# Design review: a minibinder for a DUF4375 domain-containing protein

The target was a DUF4375 domain-containing protein, possibly represented here by a single domain.

Target sequence: MITINMLTQNQKLSDFEDVIAFFDKIYKCIPCESELSTKLDRNAFYAFVVIHTISHWQSDGWCNLLWNYATAKYVVPAMKAVNLPQIADAFEQVEQTYPFSYSECENEKELCSLGNFIENPRQKRKYISSERLLSMSDEQRQTYSKNFLAKLQILDELVTPLWDYQAPEQEIWQPVIDFINQHIEKQSI

Its site was mostly helical, with several adjoining loops. It combined nonpolar residues, including F16, F23, Y27, L36 and F48, with a polar stretch from S55 to D60 and scattered acidic side chains such as E33, D156 and E169.

Starting sequence of the 65-residue minibinder: KLSIEERRKIKQREFEEFLREHFGIDDFSLEEFYTNPEYNQNGPYSWQLVTILILLFIRYMRKLN

Folding the sequences together gives this model.
């Protein structure tokens, strides 16, 4: 099991360059996404999930981070672990709009189907392979999508002043930096 | 004030331009990557690799400020 101490070589992180290096080392050690949650210790995995979430939000918004099968169901506990409980609660409100939970998703295709179903209510059904989603009426789909977008707007407004890259870079990454550093053995006198 | 959808399209275009200009990657679609299971699971790009490229993009964008 790969730990924060192993990834950091017991050296504390100070800035965004160190966050990039931390994430890059995980990729080099564990290039298979499906193995992350079992091969990383819990704290290393939660740090990975937070970095993954913030970075994808900064690049393109919500559509990617919400539908990544390896990480999506861990966003809420990871945000709580790094002491972002308001963001965790807003994420949870978004999840409650889905017709089924992340834990009920059977595989990657079903989670992709959920994303395509709920984000694009008028999109053709070619990327929806889940039978339970295909069995829903257009009216049900539009209702789920409307409720999802309303909760997503609240979450988006919460994180925008905190994560936008016009925000101070150190403040964006400091919660995950502090969390990682708390799990490094002290070299103190 | 841009909608979530409008902001997403702008950010996706800026990232795809970064890939083209700095890595010579001109056939990557972030939209297709996220919506098409064949592309994101059986294609040449993993989520972790895309995340690393995004982190480099964020670093690049902050240096422009």
């Amino acid at each position: 099991m790969i730990t924060i101490n192993m990834l950091t070589q017991n050296q504390k992180l100070s800035d965004f360059e160190d966050v990039i290096a931390f994430f890059d080392k995980i990729y080099k050690c564990i290039p298979c996404e499906s193995e992350l949650s079992t091969k990383l210790d819990r704290n290393a995995f939660y740090a990975f999930v937070v970095i993954h979430t913030i970075s994808h939000w900064q690049s393109d918004g919500w559509c990617n981070l919400l539908w990544n099968y390896a990480t999506a169901k861990y966003v809420v506990p990871a945000m709580k672990a790094v002491n972002l409980p308001q963001i965790a609660d807003a994420f949870e409100q978004v999840e409650q709009t889905y017709p089924f939970s992340y834990s009920e998703c059977e595989n990657e295709k079903e989670l992709c189907s959920l994303g395509n179903f709920i984000e694009n209510p008028r999109q053709k059904r070619k990327y929806i392979s889940s039978e339970r989603l295909l069995s829903m009426s257009d009216e049900q789909r539009q209702t789920y999508s409307k409720n999802f977008l309303a909760k997503l707007q609240i979450l988006d407004e919460l994180v925008t002043p905190l994560w936008d890259y016009q925000a101070p870079e150190q403040e964006i990454w400091q919660p995950v930096i502090d969390f990682i550093n708390q799990h490094i053995e002290k070299q103190s006198i | 004030k841009l909608s979530i959808e409008e902001r997403r399209k702008i950010k996706q275009r800026e990232f795809e331009e970064f890939l083209r200009e700095h890595f010579g990657i001109d056939d990557f679609s972030l939209e297709e990557f996220y919506t098409n299971p064949e592309y994101n699971q059986n294609g040449p790009y993993s989520w972790q690799l895309v995340t690393i490229l995004i982190l480099l993009f964020i670093r690049y964008m902050r240096k422009l400020n």

The binder laid helix 4 along the nonpolar residues and the polar stretch. Helix 1 approached target D60 and D156, helix 2 lay near target D60, C63 and N64, and helix 3 reached target E108. None of these binders was made or assayed, and every structure and binding outcome is a computed prediction.

Each variant was built from and compared with the template, meaning the best design up to that point. Replacements always refer to the binder.

## 1. R62->G

With R62->G, the variant was expected to be a weaker binder than the starting design, which remained the template. Near the end of helix 4, the arginine had formed a salt bridge with target E169 and hydrogen bonds to the backbone of target Y165 and A167. Glycine kept no lasting contact. Losing these interactions probably explained the drop, though glycine's low helix propensity may have contributed.

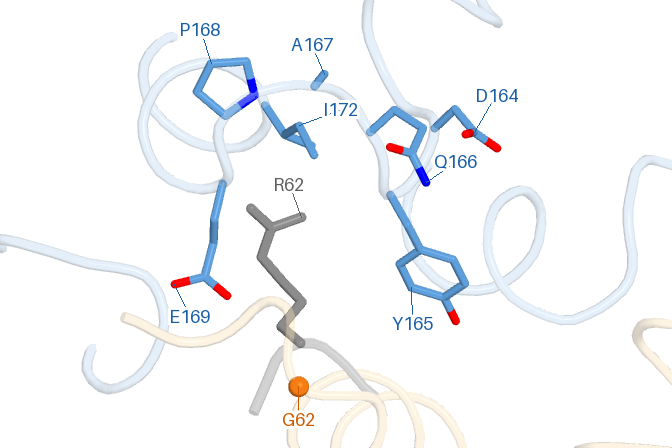
Binder R62->G near target Y165, A167 and E169, with the old side chain in gray, the new one in orange and target residues in blue. The close-ups each come from a single predicted structure, whose polar contacts are dashed; the text goes by what most predictions agree on, which may be fewer bonds.

## 2. I4->M/K11->R/Q48->M

The combination I4->M/K11->R/Q48->M ranked higher and became the template. In helix 1, M4 kept the isoleucine's partners, target L152, Q153 and D156. R11 lay against target S59 and Y165, without the lysine's hydrogen bonds to the backbone of target W57 and Q58.

In helix 4, M48 gave up a hydrogen bond to the backbone of target I30, stayed among target Y27, E33, L36 and F48, and also reached target I26. A flexible, nonpolar side chain plausibly suited this largely hydrophobic pocket better than an amide, but the gain could not be assigned to any one replacement.

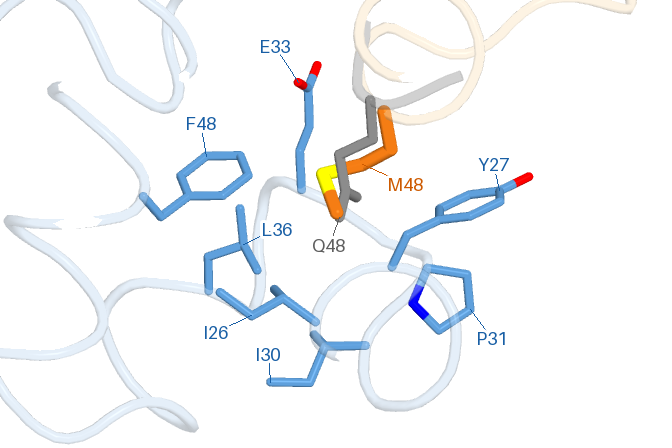
Binder Q48->M among target I26, Y27, I30, E33, L36 and F48.

## 3. W47->S

W47->S was expected to give a stronger binder, and it was carried forward in the template. The helix 4 tryptophan had hydrogen-bonded to target E33 and rested against target H56, N64 and N68. Serine kept only the hydrogen bond, while neighboring binder M48 gained contact with target F23. The large indole may have been a poor fit for these polar surroundings, and removing it perhaps let the helix settle more closely.

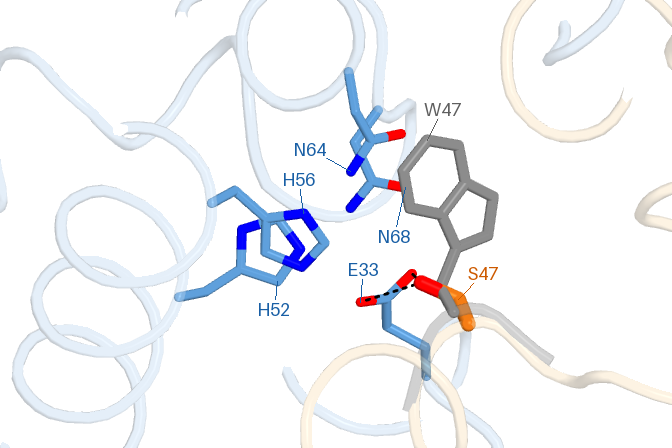
Binder W47->S beside target E33, H56, N64 and N68.

## 4. R7->N/S47->Y/L49->V

The variant carrying R7->N/S47->Y/L49->V ranked lower, so the template was kept. In helix 1, asparagine lost the arginine's salt bridge to target D156 and found no other partner. Y47 leaned against target E33 and N68 but lacked the serine's hydrogen bond. V49 made fuller contact with target Y27, which the leucine had only grazed. Either lost polar interaction, or the return of bulk at position 47, could have been responsible.

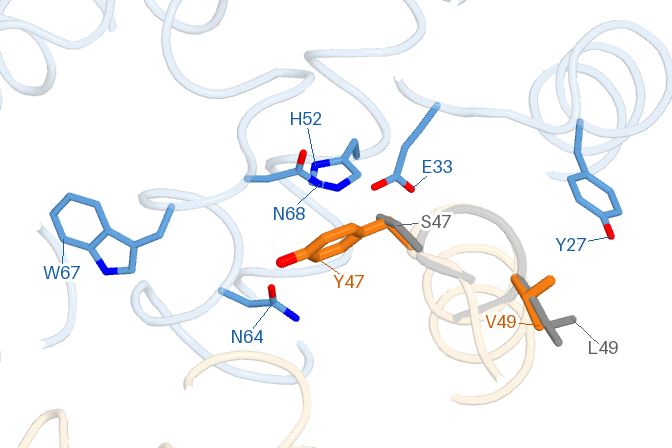
Binder S47->Y/L49->V near target Y27, E33 and N68.

## 5. Y34->W/I58->V/R62->K

A weaker binder was expected from Y34->W/I58->V/R62->K, and the template stood. In helix 2, W34 reached target W67 and E119 but gave up the tyrosine's hydrogen bond to target D60. In helix 4, the smaller V58 still met target F16 and Q58 but no longer S55 or Y165. K62 preserved the backbone hydrogen bonds, though not the salt bridge to target E169. Each replacement surrendered something, and their effects could not be separated.

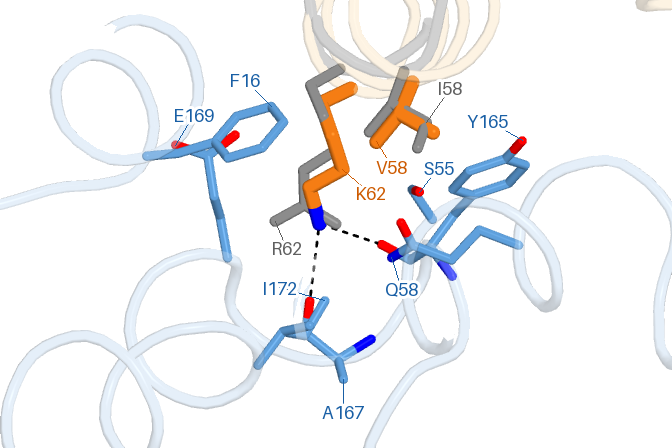
Binder I58->V/R62->K with target F16, S55, Q58, Y165, A167 and E169.

## 6. I54->N

I54->N ranked below the template and was dropped. The isoleucine, midway along helix 4, had covered target S55, H56 and S59. Asparagine stayed against H56 and hydrogen-bonded to S59, but lost S55. Although these target residues were polar, the result suggested that close nonpolar coverage was worth more than a new hydrogen bond, perhaps because an amide is costly to strip of water.

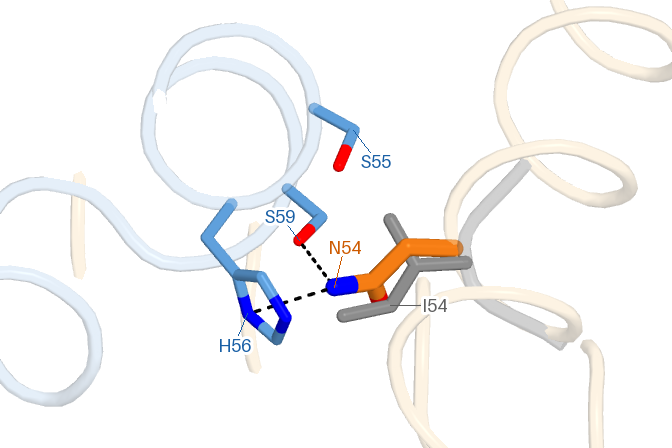
Binder I54->N against target S55, H56 and S59.

## 7. M4->I/R11->K/M48->Q

Introducing M4->I/R11->K/M48->Q produced a variant that ranked far lower, and the template was retained. These replacements restored the starting residues while leaving S47 in place. Position 4 again kept the same partners. In the current template, R11 formed a salt bridge with target D164 and a hydrogen bond to the backbone of target Q58, and lysine made neither.

Q48 hydrogen-bonded to the backbone of target I30 and E33 but lost contact with target F23 and I26. The result agreed with variant 2, and the contacts pointed to positions 11 and 48 without distinguishing between them.

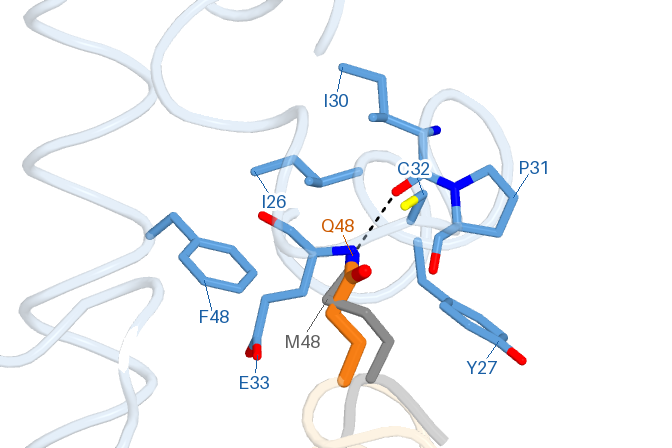
Binder M48->Q among target I26, Y27, I30, E33 and F48.

## 8. R7->F/M48->V/M61->L

R7->F/M48->V/M61->L was expected to be a much weaker binder and was not kept. F7 lost the salt bridge to target D156 and only brushed target W57 and Q58, while binder R11 also lost its polar links. V48 no longer reached target F23, I26 or L36, suggesting that the pocket called for length as well as hydrophobicity. Late in helix 4, L61 lost only a marginal contact with target Y165. The damage therefore seemed more likely to come from positions 7 and 48.

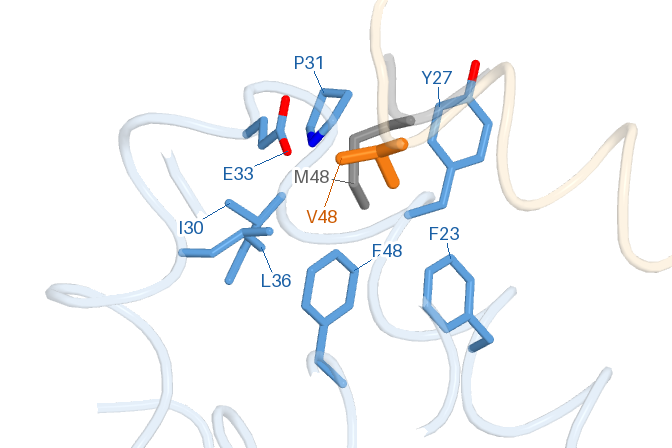
Binder M48->V with target F23, Y27, E33, L36 and F48.

## 9. L30->W

With L30->W the design ranked higher, making it the new template. Leucine and tryptophan both rested against target D60 from helix 2, so the direct contacts did not explain the gain. Elsewhere, binder R7 picked up target W57 and binder F33 picked up target H56, while binder T35 and N36 left target Y127 and T35 lost its hydrogen bond to target N116. The larger ring may have altered how the helices sat on the site.

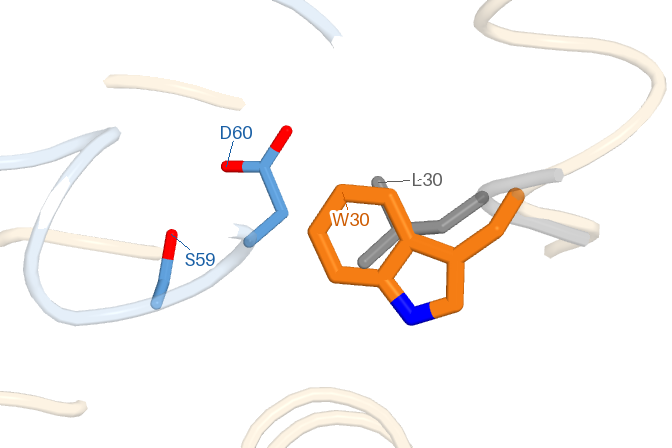
Binder L30->W beside target S59 and D60.

## 10. R7->L

The single replacement R7->L was expected to weaken binding, and the template kept its arginine. That side chain had lain against target W57 and paired with target D156, whereas leucine held on to neither. This variant isolated a position that had changed only in combination in variants 4 and 8. Together they suggested that a long, positively charged side chain was needed to reach the aspartate.

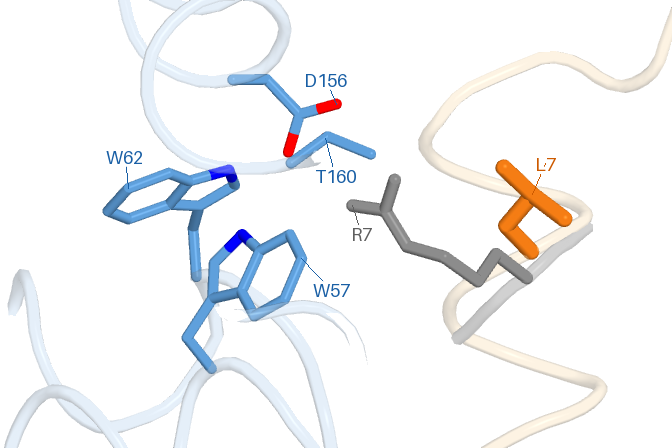
Binder R7->L near target W57 and D156.

## 11. Y34->S

Y34->S ranked about level with the template, which was left unchanged. Serine retained contact with target C63 but lost target N64 and the hydrogen bond to target D60. Meanwhile, binder T35 and N36 regained contacts with target N116 and Y127, respectively, which may have compensated. The tyrosine's hydrogen bond thus appeared dispensable, making its loss a less likely explanation for variant 5.

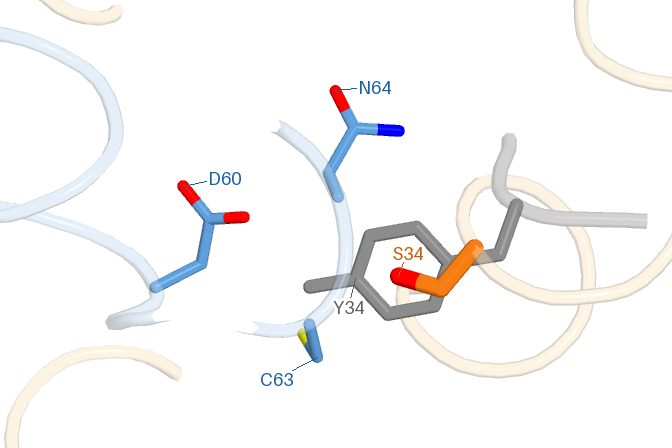
Binder Y34->S beside target D60, C63 and N64.

## 12. R62->Y

No clear change in binding was expected from R62->Y, and R62 stayed in the template. Tyrosine gave up the salt bridge to target E169 and the hydrogen bonds to the loop backbone. In exchange, it lay among target F16, Y165, E169 and I172 and hydrogen-bonded to target Q58 and W173. Set beside the glycine of variant 1, this suggested that charge was optional here if the side chain supplied other packing and polar interactions.

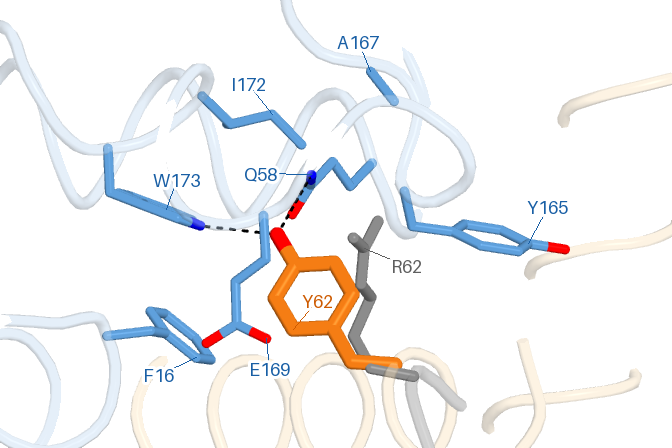
Binder R62->Y with target F16, Q58, Y165, E169, I172 and W173.

## 13. R8->F/L55->F/R62->H

Combining R8->F/L55->F/R62->H gave a lower-ranking variant that was set aside. In helix 1, F8 kept target D60, left C63 and reached W57, G61 and D156. In helix 4, F55 remained against target F16, F23 and I51, exchanging target S55 for I20. H62 lost the arginine's salt bridge and hydrogen bonds and only skimmed target Y165 and E169. That was the most evident loss, although a poor fit of either phenylalanine could not be excluded.

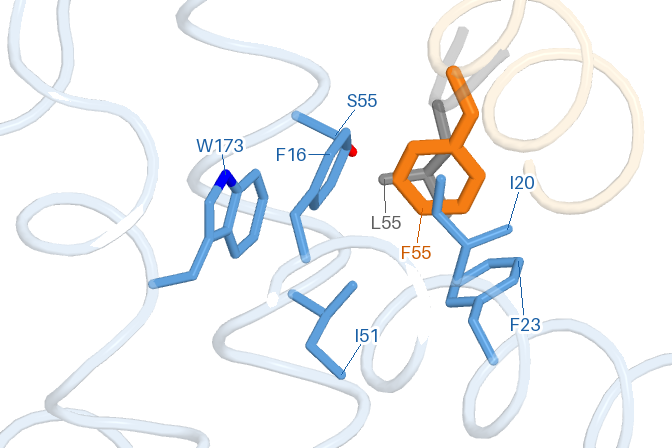
Binder L55->F among target F16, I20, F23, I51 and S55.

## 14. Q12->K/S47->G/L49->Y

For Q12->K/S47->G/L49->Y, the ranking was essentially unchanged, and the template carried on as before. K12 in helix 1 touched target D60 as glutamine had, without forming a salt bridge. G47 lost the hydrogen bond to target E33, and Y49, like leucine, made only glancing contact with target Y27. Unless opposing effects canceled, the serine's benefit in variant 3 probably owed more to its small size than to its hydroxyl.

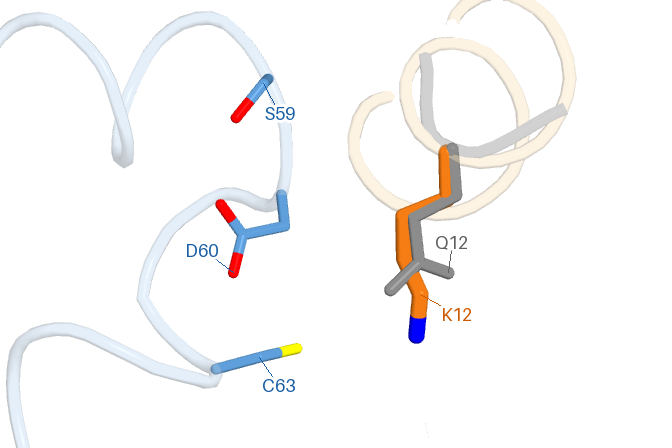
Binder Q12->K near target S59, D60 and C63.

## 15. R7->F/R11->L/R62->F

Far weaker binding was expected for R7->F/R11->L/R62->F, so it did not replace the template. The salt bridges to target D156, D164 and E169 all disappeared, along with the backbone hydrogen bonds made by binder R11 and R62. F7 moved against target Y165, and L11 was barely within reach of target Q58. F62 stayed on target Y165 and E169 but had no hydroxyl to bond as tyrosine had. Nonpolar contact apparently could not substitute for this set of polar interactions, though the individual costs remained unresolved.

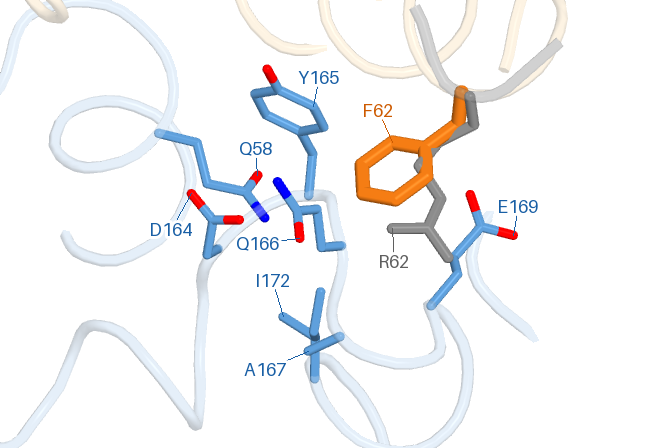
Binder R62->F near target Y165, A167 and E169.

## 16. L55->E

L55->E ranked far below the template and was discarded. The leucine had been nestled among target F16, F23, I51 and S55. Glutamate kept only F23 of these, touched target I20 and came close to the like-charged target D24. The large drop probably reflected lost hydrophobic contact, the cost of placing a carboxylate on a nonpolar surface, and charge repulsion.

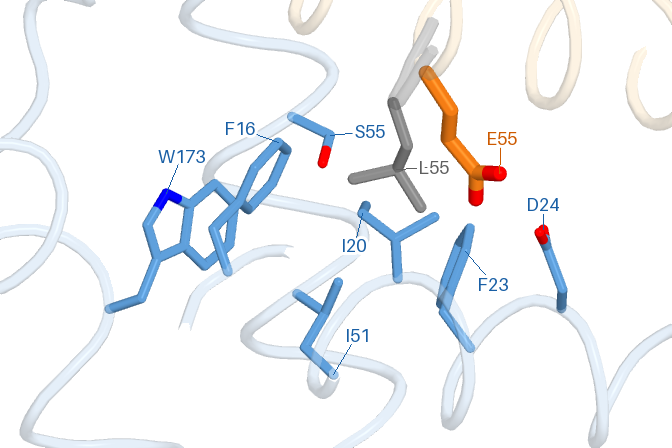
Binder L55->E with target F16, I20, F23, D24, I51 and S55.

## 17. F33->N

The F33->N variant was expected to be a weaker binder, leaving the template in place. From helix 2, the phenylalanine had lain against target H56 and N64, while asparagine made no persistent contact. Binder Q12 and W30 also lost target D60, and binder R7 lost target W57. These wider changes suggested that the ring helped position the neighboring parts of the binder as well as touching the target.

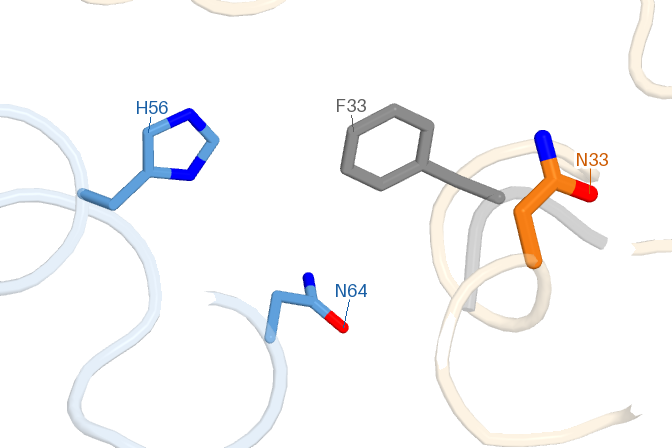
Binder F33->N beside target H56 and N64.

## 18. R8->K

R8->K ranked much the same as the template and was not adopted. Both side chains lay against target D60 and C63 without forming a salt bridge. With charge and contacts preserved, the arginine's guanidinium group appeared to offer no special advantage at this helix 1 position.

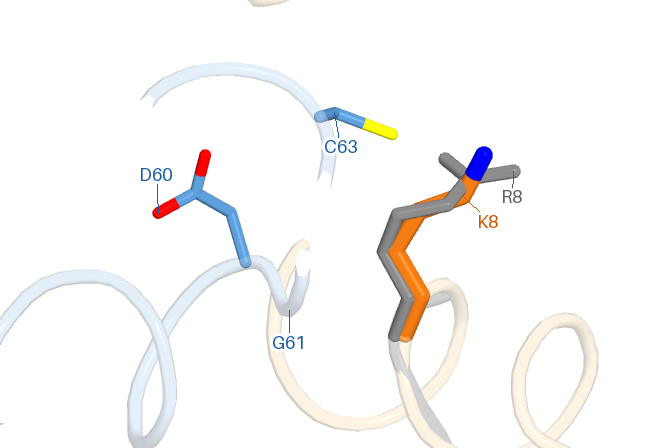
Binder R8->K next to target D60, G61 and C63.

## What the predictions favor for this target

The best design was variant 9, which carried I4->M/K11->R/L30->W/W47->S/Q48->M relative to the start. It ranked far higher than the starting design, and its interface was predicted with confidence.

Final sequence: KLSMEERRKIRQREFEEFLREHFGIDDFSWEEFYTNPEYNQNGPYSSMLVTILILLFIRYMRKLN

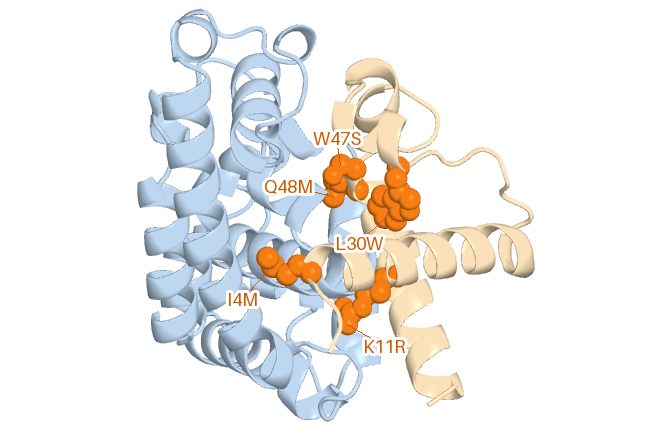
The final complex, with the target in pale blue, the binder in pale orange and the side chains that differ from the start as orange spheres.

The predictions favored a nonpolar face on binder helix 4, with leucine at position 55 against target F16, F23 and I51, and isoleucine at 54 over target S55, H56 and S59. They also pointed to a long, flexible methionine at 48 for the pocket around target I26, Y27, L36 and F48, although that position never changed alone. A small residue was preferred at 47. In helix 2, the aromatic W30 and F33 were favored, possibly in part for how they seated the binder.

Around this core, the predictions favored long side chains that reached the target's acids and backbone. R7, paired with target D156, had direct support, while R11, paired with target D164, was supported only by combined replacements. Position 62 could be arginine facing target E169, or tyrosine with its own hydrogen bonds. Binder positions 8, 12, 34 and 49 appeared more tolerant.

The clearest things to avoid were an acid at binder position 55, asparagine at 33 or 54, tryptophan at 47, glycine at 62, and loss of the arginine at 7, particularly together with those at 11 and 62.